# Shaping a minibinder against a PIN nuclease

The starting design is a 74-residue minibinder that rests its first three strands against Nuclease PIN, from Bacteroidota.

Target sequence: MSVGPFNVKQPFPSAGIEQVSPFLLLHHAGPDVYAPGAIKARLSPHPHRGFEPVTFLYSGKIHHKDSTGSEGFLESGDVQWMTAGSGIIHSEGPSVAFANEGGTMELIQLWVNLPRDHKMTTPKYQDIKKASIPVLQENGFEINIVAGEYKGIKGPASTFTPILALMMHFTEGGFITVDIPTGYNTVAYLLNGKITSNGIDLEQYNTAIYKPDGETVTLSAQTNGQLLFLSGQPINEPVISYGPFVMNYPGEIKQAILDFENGKMGVLES

Starting design: MEKIELTKEELTWAYFAEDYAVLMLKDGSQYIAIKIDEDEDGWRIFEVVDTDQIFKVKLEGFSFYSDFKIKNLN

Modelled complex:
């Protein structure tokens, strides 16, 4: 039996929050500290279809394997951008190195939807190393540009719809302004610290959802801290989420379950 | 339709997420289970899709927080 869920916060979906398209789900695991040998390195295979699970690793070491034959090891600052598409089996969890060394584990998992025309696309895996992520220093903010374009600098992640994903580390007194295209859904999740945005104070674990009317987002750091800044063009299509699958219609969920049970999403030995 | 009987001894492994589980049996068959309830002691109750099998499990260190604040700005 695999046992290894972390202490997880789920800013969305949650009570009172509707869908923030194209972003389906955000989990914040940790930070949790483990002594050497306190946590086991385990890979438990599970399927996904119809969306992109993305891992932003803040601290720790993660091992990934999938049914396309990809294998990866993530360290602090790395990002795993996986397109499940038509169906993939993958395993991820603490690496043997992390289990032996111990340390802090902290990550964000984000589910990014795919538009109908790409929900059955061929699965792929984007191993995005910290060294390949452009970093911009701006008025007390360190901005790691994972996806999209920020101030003329393009991040390494390929996406199917327009998405901006910025991992931000800020210092007290820092201040930046981010321009948002009209119609985009924008979310800022505060991992730690305190920030004032558009006249509203935000503290650790707060999630800001901005109106999609093309206003500028102002971020004024009241302490040191970290936040994940996400913006994207909405996918105006039906969403049905059921277990590890996100499709448009109930019949497609039924088909995903049958395809998994019949081994049509591949095989991954554990 | 034949009833599927699932016991701990028949599992090769299981994967647990917040609202679903994936079960691999020793005979190679695979199933999805969906969380249908959670009791006051932290036991999670799952129903195996397309069967009448229900099981419960308690996973140490797995929790959800409801103290998030969501703010609409502008």

On the binder's strand 1, W13 lies against target P45, and Y15 against target S44 and H46. On strand 2, Y20 covers target G243 and P244, while V22 meets target H46, P47 and F260. Strand 3 also reaches F260, which sits in a helix: binder Q30 leans on it and hydrogen bonds to its backbone, and binder I32 touches both it and target P244.

Nearby, binder I34 meets target Y242. In the binder's loops, V49 contacts target Y242 and I257, F62 rests on target P5, and D50 lies near target E261.

All structures and binding effects here are computed and would need experiments to confirm them. Each mutant is built on, and compared with, the best design so far, called the working design.

## Strands 1 and 2 and the binder's loops

How does predicted affinity change with M24R/D50S? It rises. Binder D50 holds a negative charge near the equally negative target E261, whereas S50 hydrogen bonds to it. On strand 2, M24 has no lasting contact and R24 only grazes target V267. The binder shifts, bringing its I32 against target F245. Trading repulsion for a hydrogen bond is the likeliest benefit, though neither substitution is tested alone. Both enter the working design.

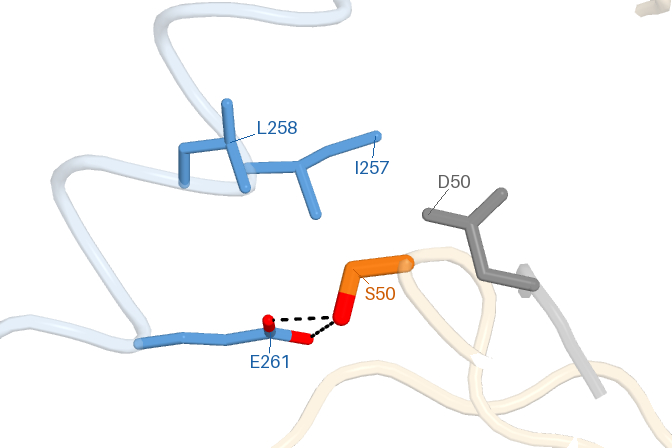
D50S is shown near target I257, L258 and E261, with the old side chain gray, the new one orange and target residues blue. The close-ups each come from a single predicted structure, whose polar contacts are dashed; the description keeps to bonds found in a majority of the models.

Does V22W/S63W reduce affinity for the target? Yes, predicted affinity drops sharply, and the mutant has no reliable placement. Binder V22 fits against target P47 and F260, where tryptophan may be too large. Loop residue S63 only brushes target K40, but added bulk there could also interfere.

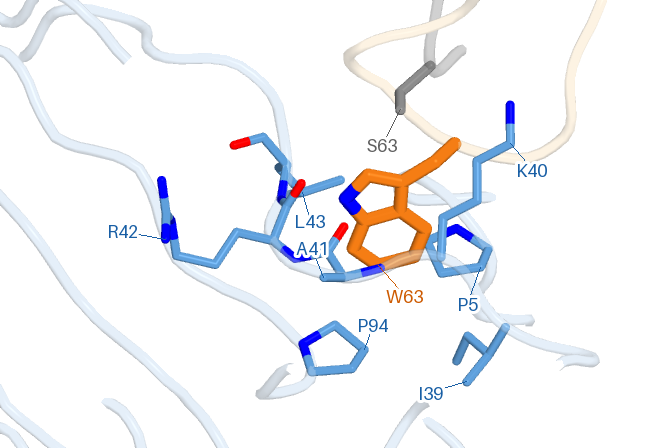
S63W is overlaid on the earlier pose, near target K40, A41 and R42.

Is T12L/F64P predicted to improve on the working design? No, the two are roughly equal. On strand 1, L12 gains a faint contact with target E269, while loop position 64 trades a light touch on target G4 for one on R42. Although the pose shifts, these contacts seem too marginal to matter, and neither substitution is kept.

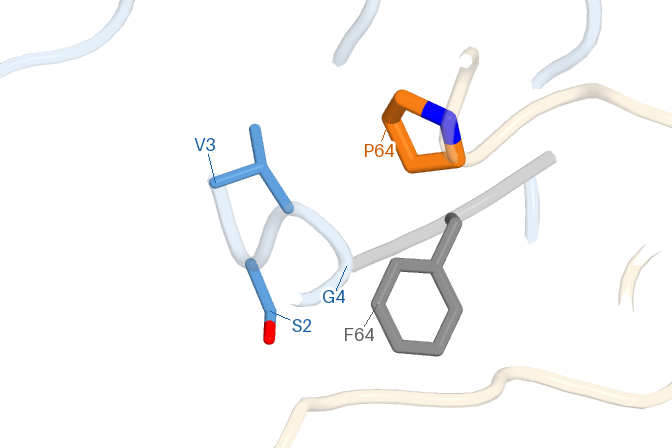
F64P is shown near target S2, V3 and G4, with the old binder overlaid on the new pose.

## Strand 6

Does N72I make this a weaker binder? No, predicted binding is essentially unchanged. Neither asparagine nor isoleucine at this strand 6 position keeps contact with the target, so the added hydrophobic surface presumably has no partner. The working design retains N72.

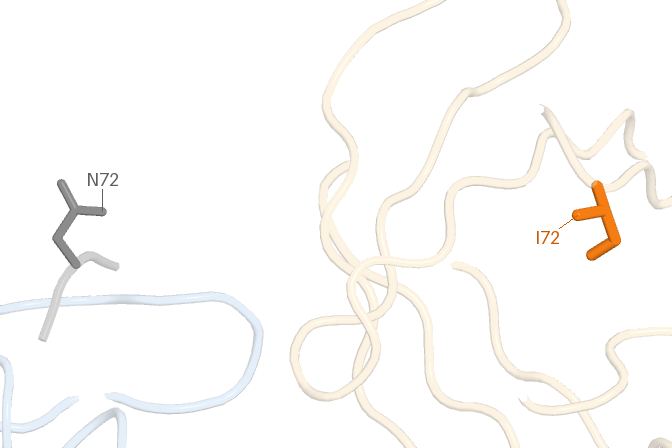
N72I is shown with the old binder overlaid on the new pose and no target residue close enough to draw.

What happens to predicted affinity with K71I? It holds steady. The binder moves, but neither K71 nor I71 settles against the target. Simply removing this positive charge appears to offer nothing, and the substitution is set aside.

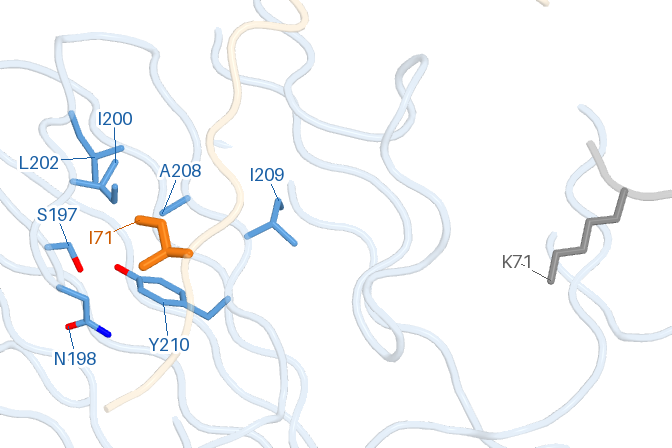
K71I is shown near target I200, L202 and Y210, with the old binder overlaid on the new pose.

## Around target F260 and H46

Does I32P/D67N lower the binder's affinity? Yes, computed affinity falls steeply, and no dependable pose emerges. Binder I32 lies against the rings of target F245 and F260. Proline would change that packing and, lacking a backbone NH, could distort strand 3. Loop residue D67 has no stable target contact, which makes I32P the stronger suspect without proving it responsible.

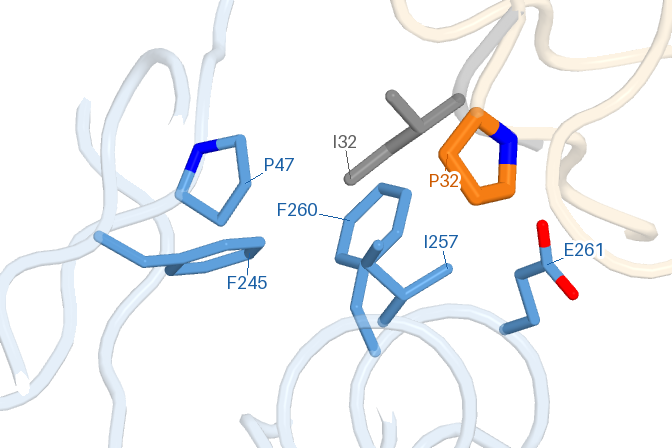
I32P is overlaid on the earlier pose, among target F245, I257 and F260.

Is I32R/I70W expected to be an improvement? No, it is a large step backward, with no trustworthy pose. Arginine would put a charge where binder I32 meets target F245 and F260, probably a costly place to shed water. Binder I70 has no regular target contact, although tryptophan there might disturb strand 6.

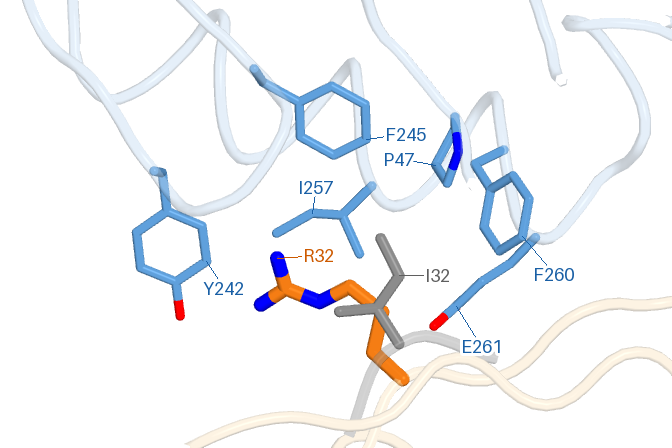
I32R is overlaid on the earlier pose, among target Y242, F245 and F260.

Does Y15M/S63Q weaken binding? Yes, modelled binding is weaker. On strand 1, M15 still meets target S44 and H46, but a flexible chain may cover them less well than tyrosine's flat ring. The pose shifts, and binder position 63 goes from brushing target K40 to brushing F6, N7 and V8. Either substitution could be responsible, and both are dropped.

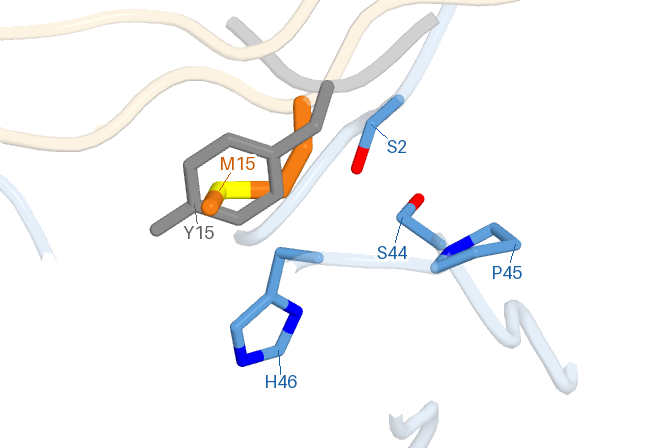
Y15M is shown beside target S44, P45 and H46.

How does predicted affinity respond to Q30R/K71E? It stays about level. Binder R30 still leans on target F260 but loses glutamine's hydrogen bond to its backbone, and E71, like K71, has no steady partner. A backbone hydrogen bond from binder A14 to target S44 also disappears. The contacts do not explain why these losses cost so little. The working design stays as it is.

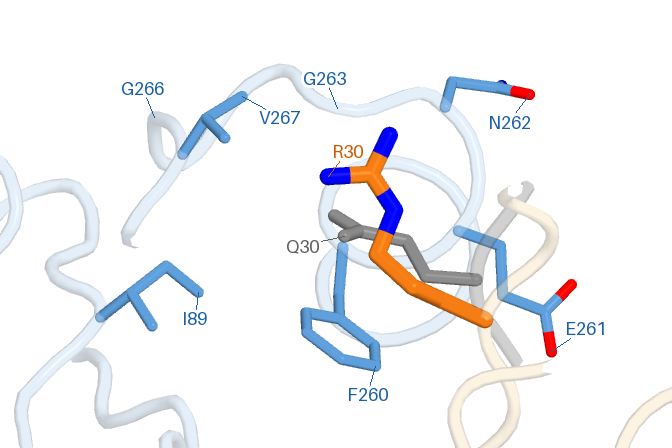
Q30R is shown near target I89, F260 and G263.

## The target's loops near Y242 and L268

Does K71N reduce affinity? No, predicted affinity increases. Binder N71 lightly touches target S241 and Y242, where lysine has no lasting contact. Its neighbor I70 now lies against target G243 and forms a backbone-to-backbone hydrogen bond with it, while binder F68 meets target W111. Isoleucine and glutamate at position 71 bring no evident gain, so charge removal seems insufficient; the short, neutral amide may let strand 6 approach. K71N joins the working design.

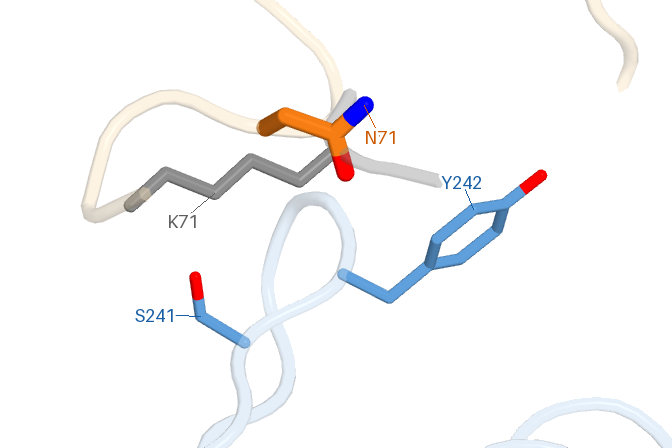
K71N is shown beside target S241 and Y242.

Is Q30F predicted to do better than the working design? No, it does far worse. Binder F30 keeps contact with target F260 but cannot hydrogen bond to its backbone. Arginine loses that bond with little apparent cost, so the rigid, nonpolar ring may be the greater problem. The binder shifts: its E18, V22 and I34 gain contacts, but its W13 and Y65 lose hydrogen bonds to target L268 and G4, and its S66 leaves target V3.

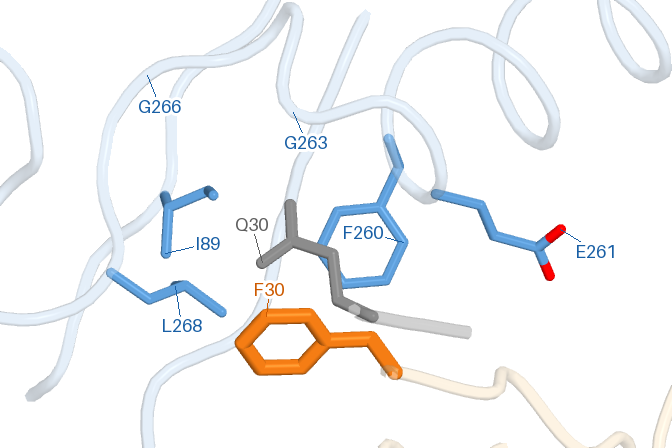
Q30F is shown near target I89, F260 and L268.

Does W13V make the binder weaker? Yes, weaker binding is predicted. Binder V13 still touches target P45 but lacks the ring NH with which tryptophan bonds to the backbone of target L268. The pose shifts, and although binder V22 and I34 gain contacts, V49, Y65 and S66 lose theirs with target Y242, G4 and V3. Tryptophan's reach and hydrogen bond probably help anchor strand 1.

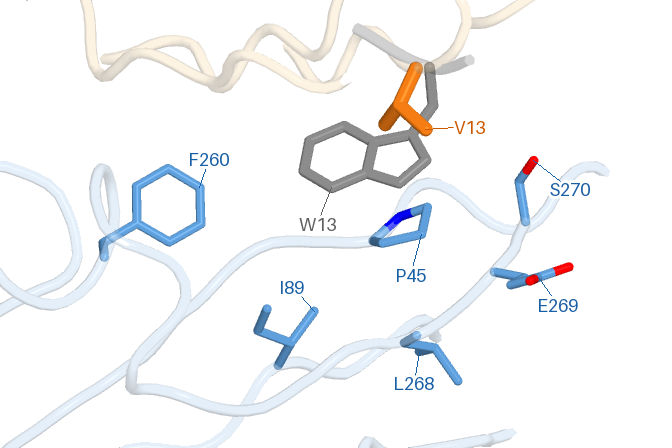
W13V is shown near target P45, I89 and L268.

## The target's helix and neighboring strands

What does L23E/I32F do to predicted affinity? It raises it. Where binder I32 meets only target F245 and F260, F32 also reaches Y242, P244, I257 and E261, with a backbone hydrogen bond to E261. Position 23, on strand 2, has no steady contact before or after. The larger ring plausibly fills this mostly hydrophobic patch better, though its effect is not isolated.

As the binder resettles, its W13 gains target I89 and F260, and its Y15 gains target L43. Binder V49, Y65 and S66 release target Y242, G4 and V3, suggesting that those contacts are dispensable. Both substitutions are carried forward.

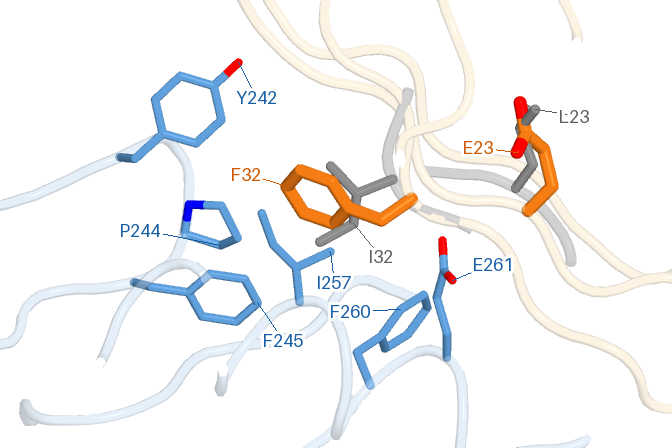
L23E/I32F is shown with target Y242, P244, F245, I257, F260 and E261.

Does I34F decrease affinity? Yes, computed affinity declines. On strand 3, F34 keeps isoleucine's contact with target Y242 and adds I257, but the pose shifts and binder Y15 loses target L43. A second ring beside binder F32 may crowd the patch, so I34 stays.

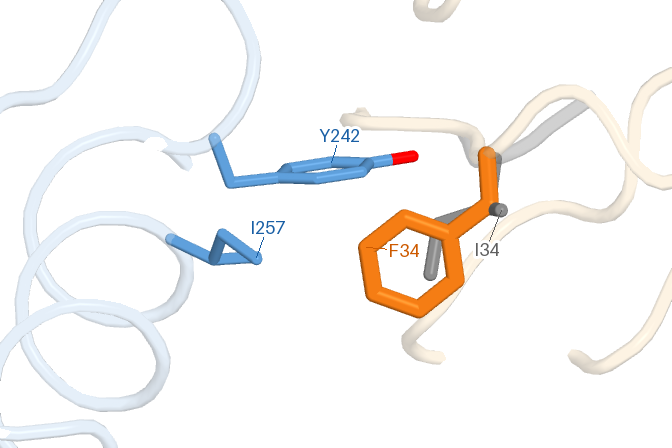
I34F is shown beside target Y242 and I257.

Is W13S/Q30L expected to improve on the working design? No, it is a major setback, and the binder cannot be placed with confidence. Serine is probably too small to replace binder W13 against target P45, I89 and F260 or to reach the backbone of L268. Leucine cannot reproduce the hydrogen bond from binder Q30 to target F260. How the loss divides between them is unknown.

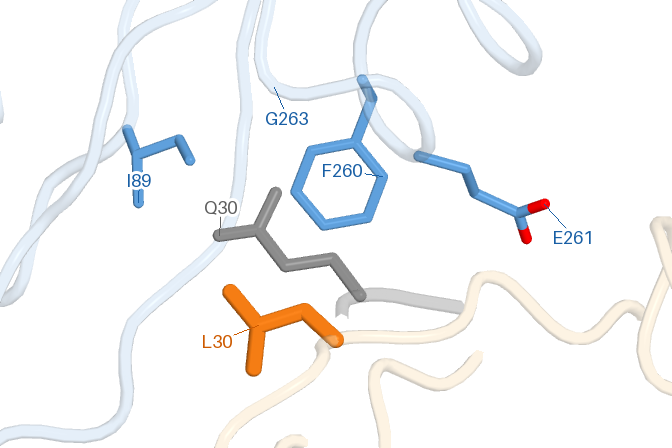
Q30L is shown near target I89, F260, E261 and G263.

Does A14T/I34M give a weaker binder? Yes, it is modelled as weaker. Binder position 14 keeps its backbone hydrogen bond to target S44, and position 34 still meets target Y242. The shifted pose even adds a hydrogen bond from binder D19 to the backbone of target G243. These contacts leave the decline unexplained, and neither substitution is kept.

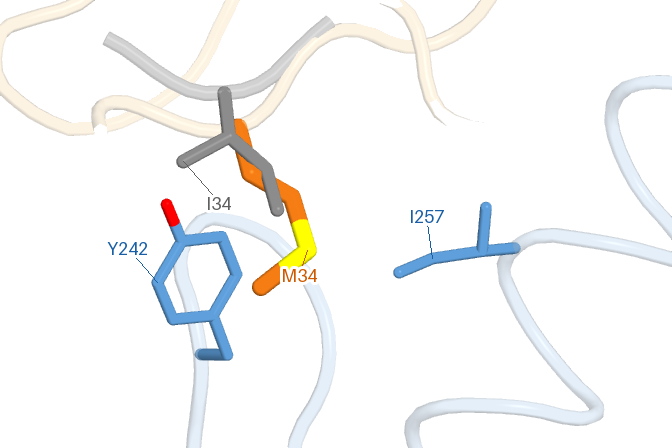
I34M is shown beside target Y242 and I257.

How does predicted affinity change with Y20W/Y65D? It holds about steady. On strand 2, W20 covers target G243 and P244 as tyrosine does and adds H46, while loop position 65 loses a faint touch on target S44. Either ring seems to suit position 20, though opposing effects could cancel. The working design is unchanged.

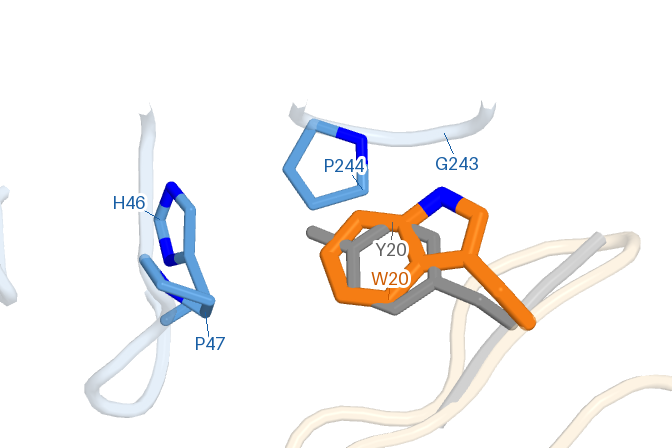
Y20W is shown near target H46, P47, G243 and P244.

## The whole interface

The best design overall carries L23E/M24R/I32F/D50S/K71N. It is predicted to bind far better than the start, and its interface is modelled with confidence.

Final design: MEKIELTKEELTWAYFAEDYAVERLKDGSQYFAIKIDEDEDGWRIFEVVSTDQIFKVKLEGFSFYSDFKINNLN

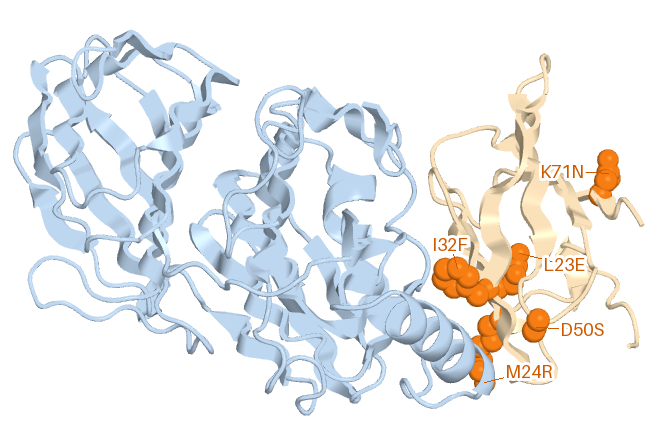
The final complex is shown with the target pale blue, the binder pale orange and side chains that differ from the start as orange spheres.

The predictions favor a hydrophobic center, with phenylalanine at binder position 32 against target F245, I257 and F260, flanked by compact, branched V22 and I34. Around it they favor aromatic side chains at binder positions 13, 15 and 20, covering target P45, H46 and P244 respectively, with tryptophan at 13 also bonding to the target's backbone.

At the rim they favor polar binder residues: glutamine at 30 by the backbone of target F260, serine at 50 beside target E261, and asparagine at 71, whose benefit may be indirect. Binder R24 forms a salt bridge with target E269 in the final model.

They disfavor phenylalanine at binder positions 30 and 34 and a small side chain at 13. Less certainly, because these are judged from paired substitutions, they argue against proline or charge at 32, bulk at 22 and a negative charge at 50.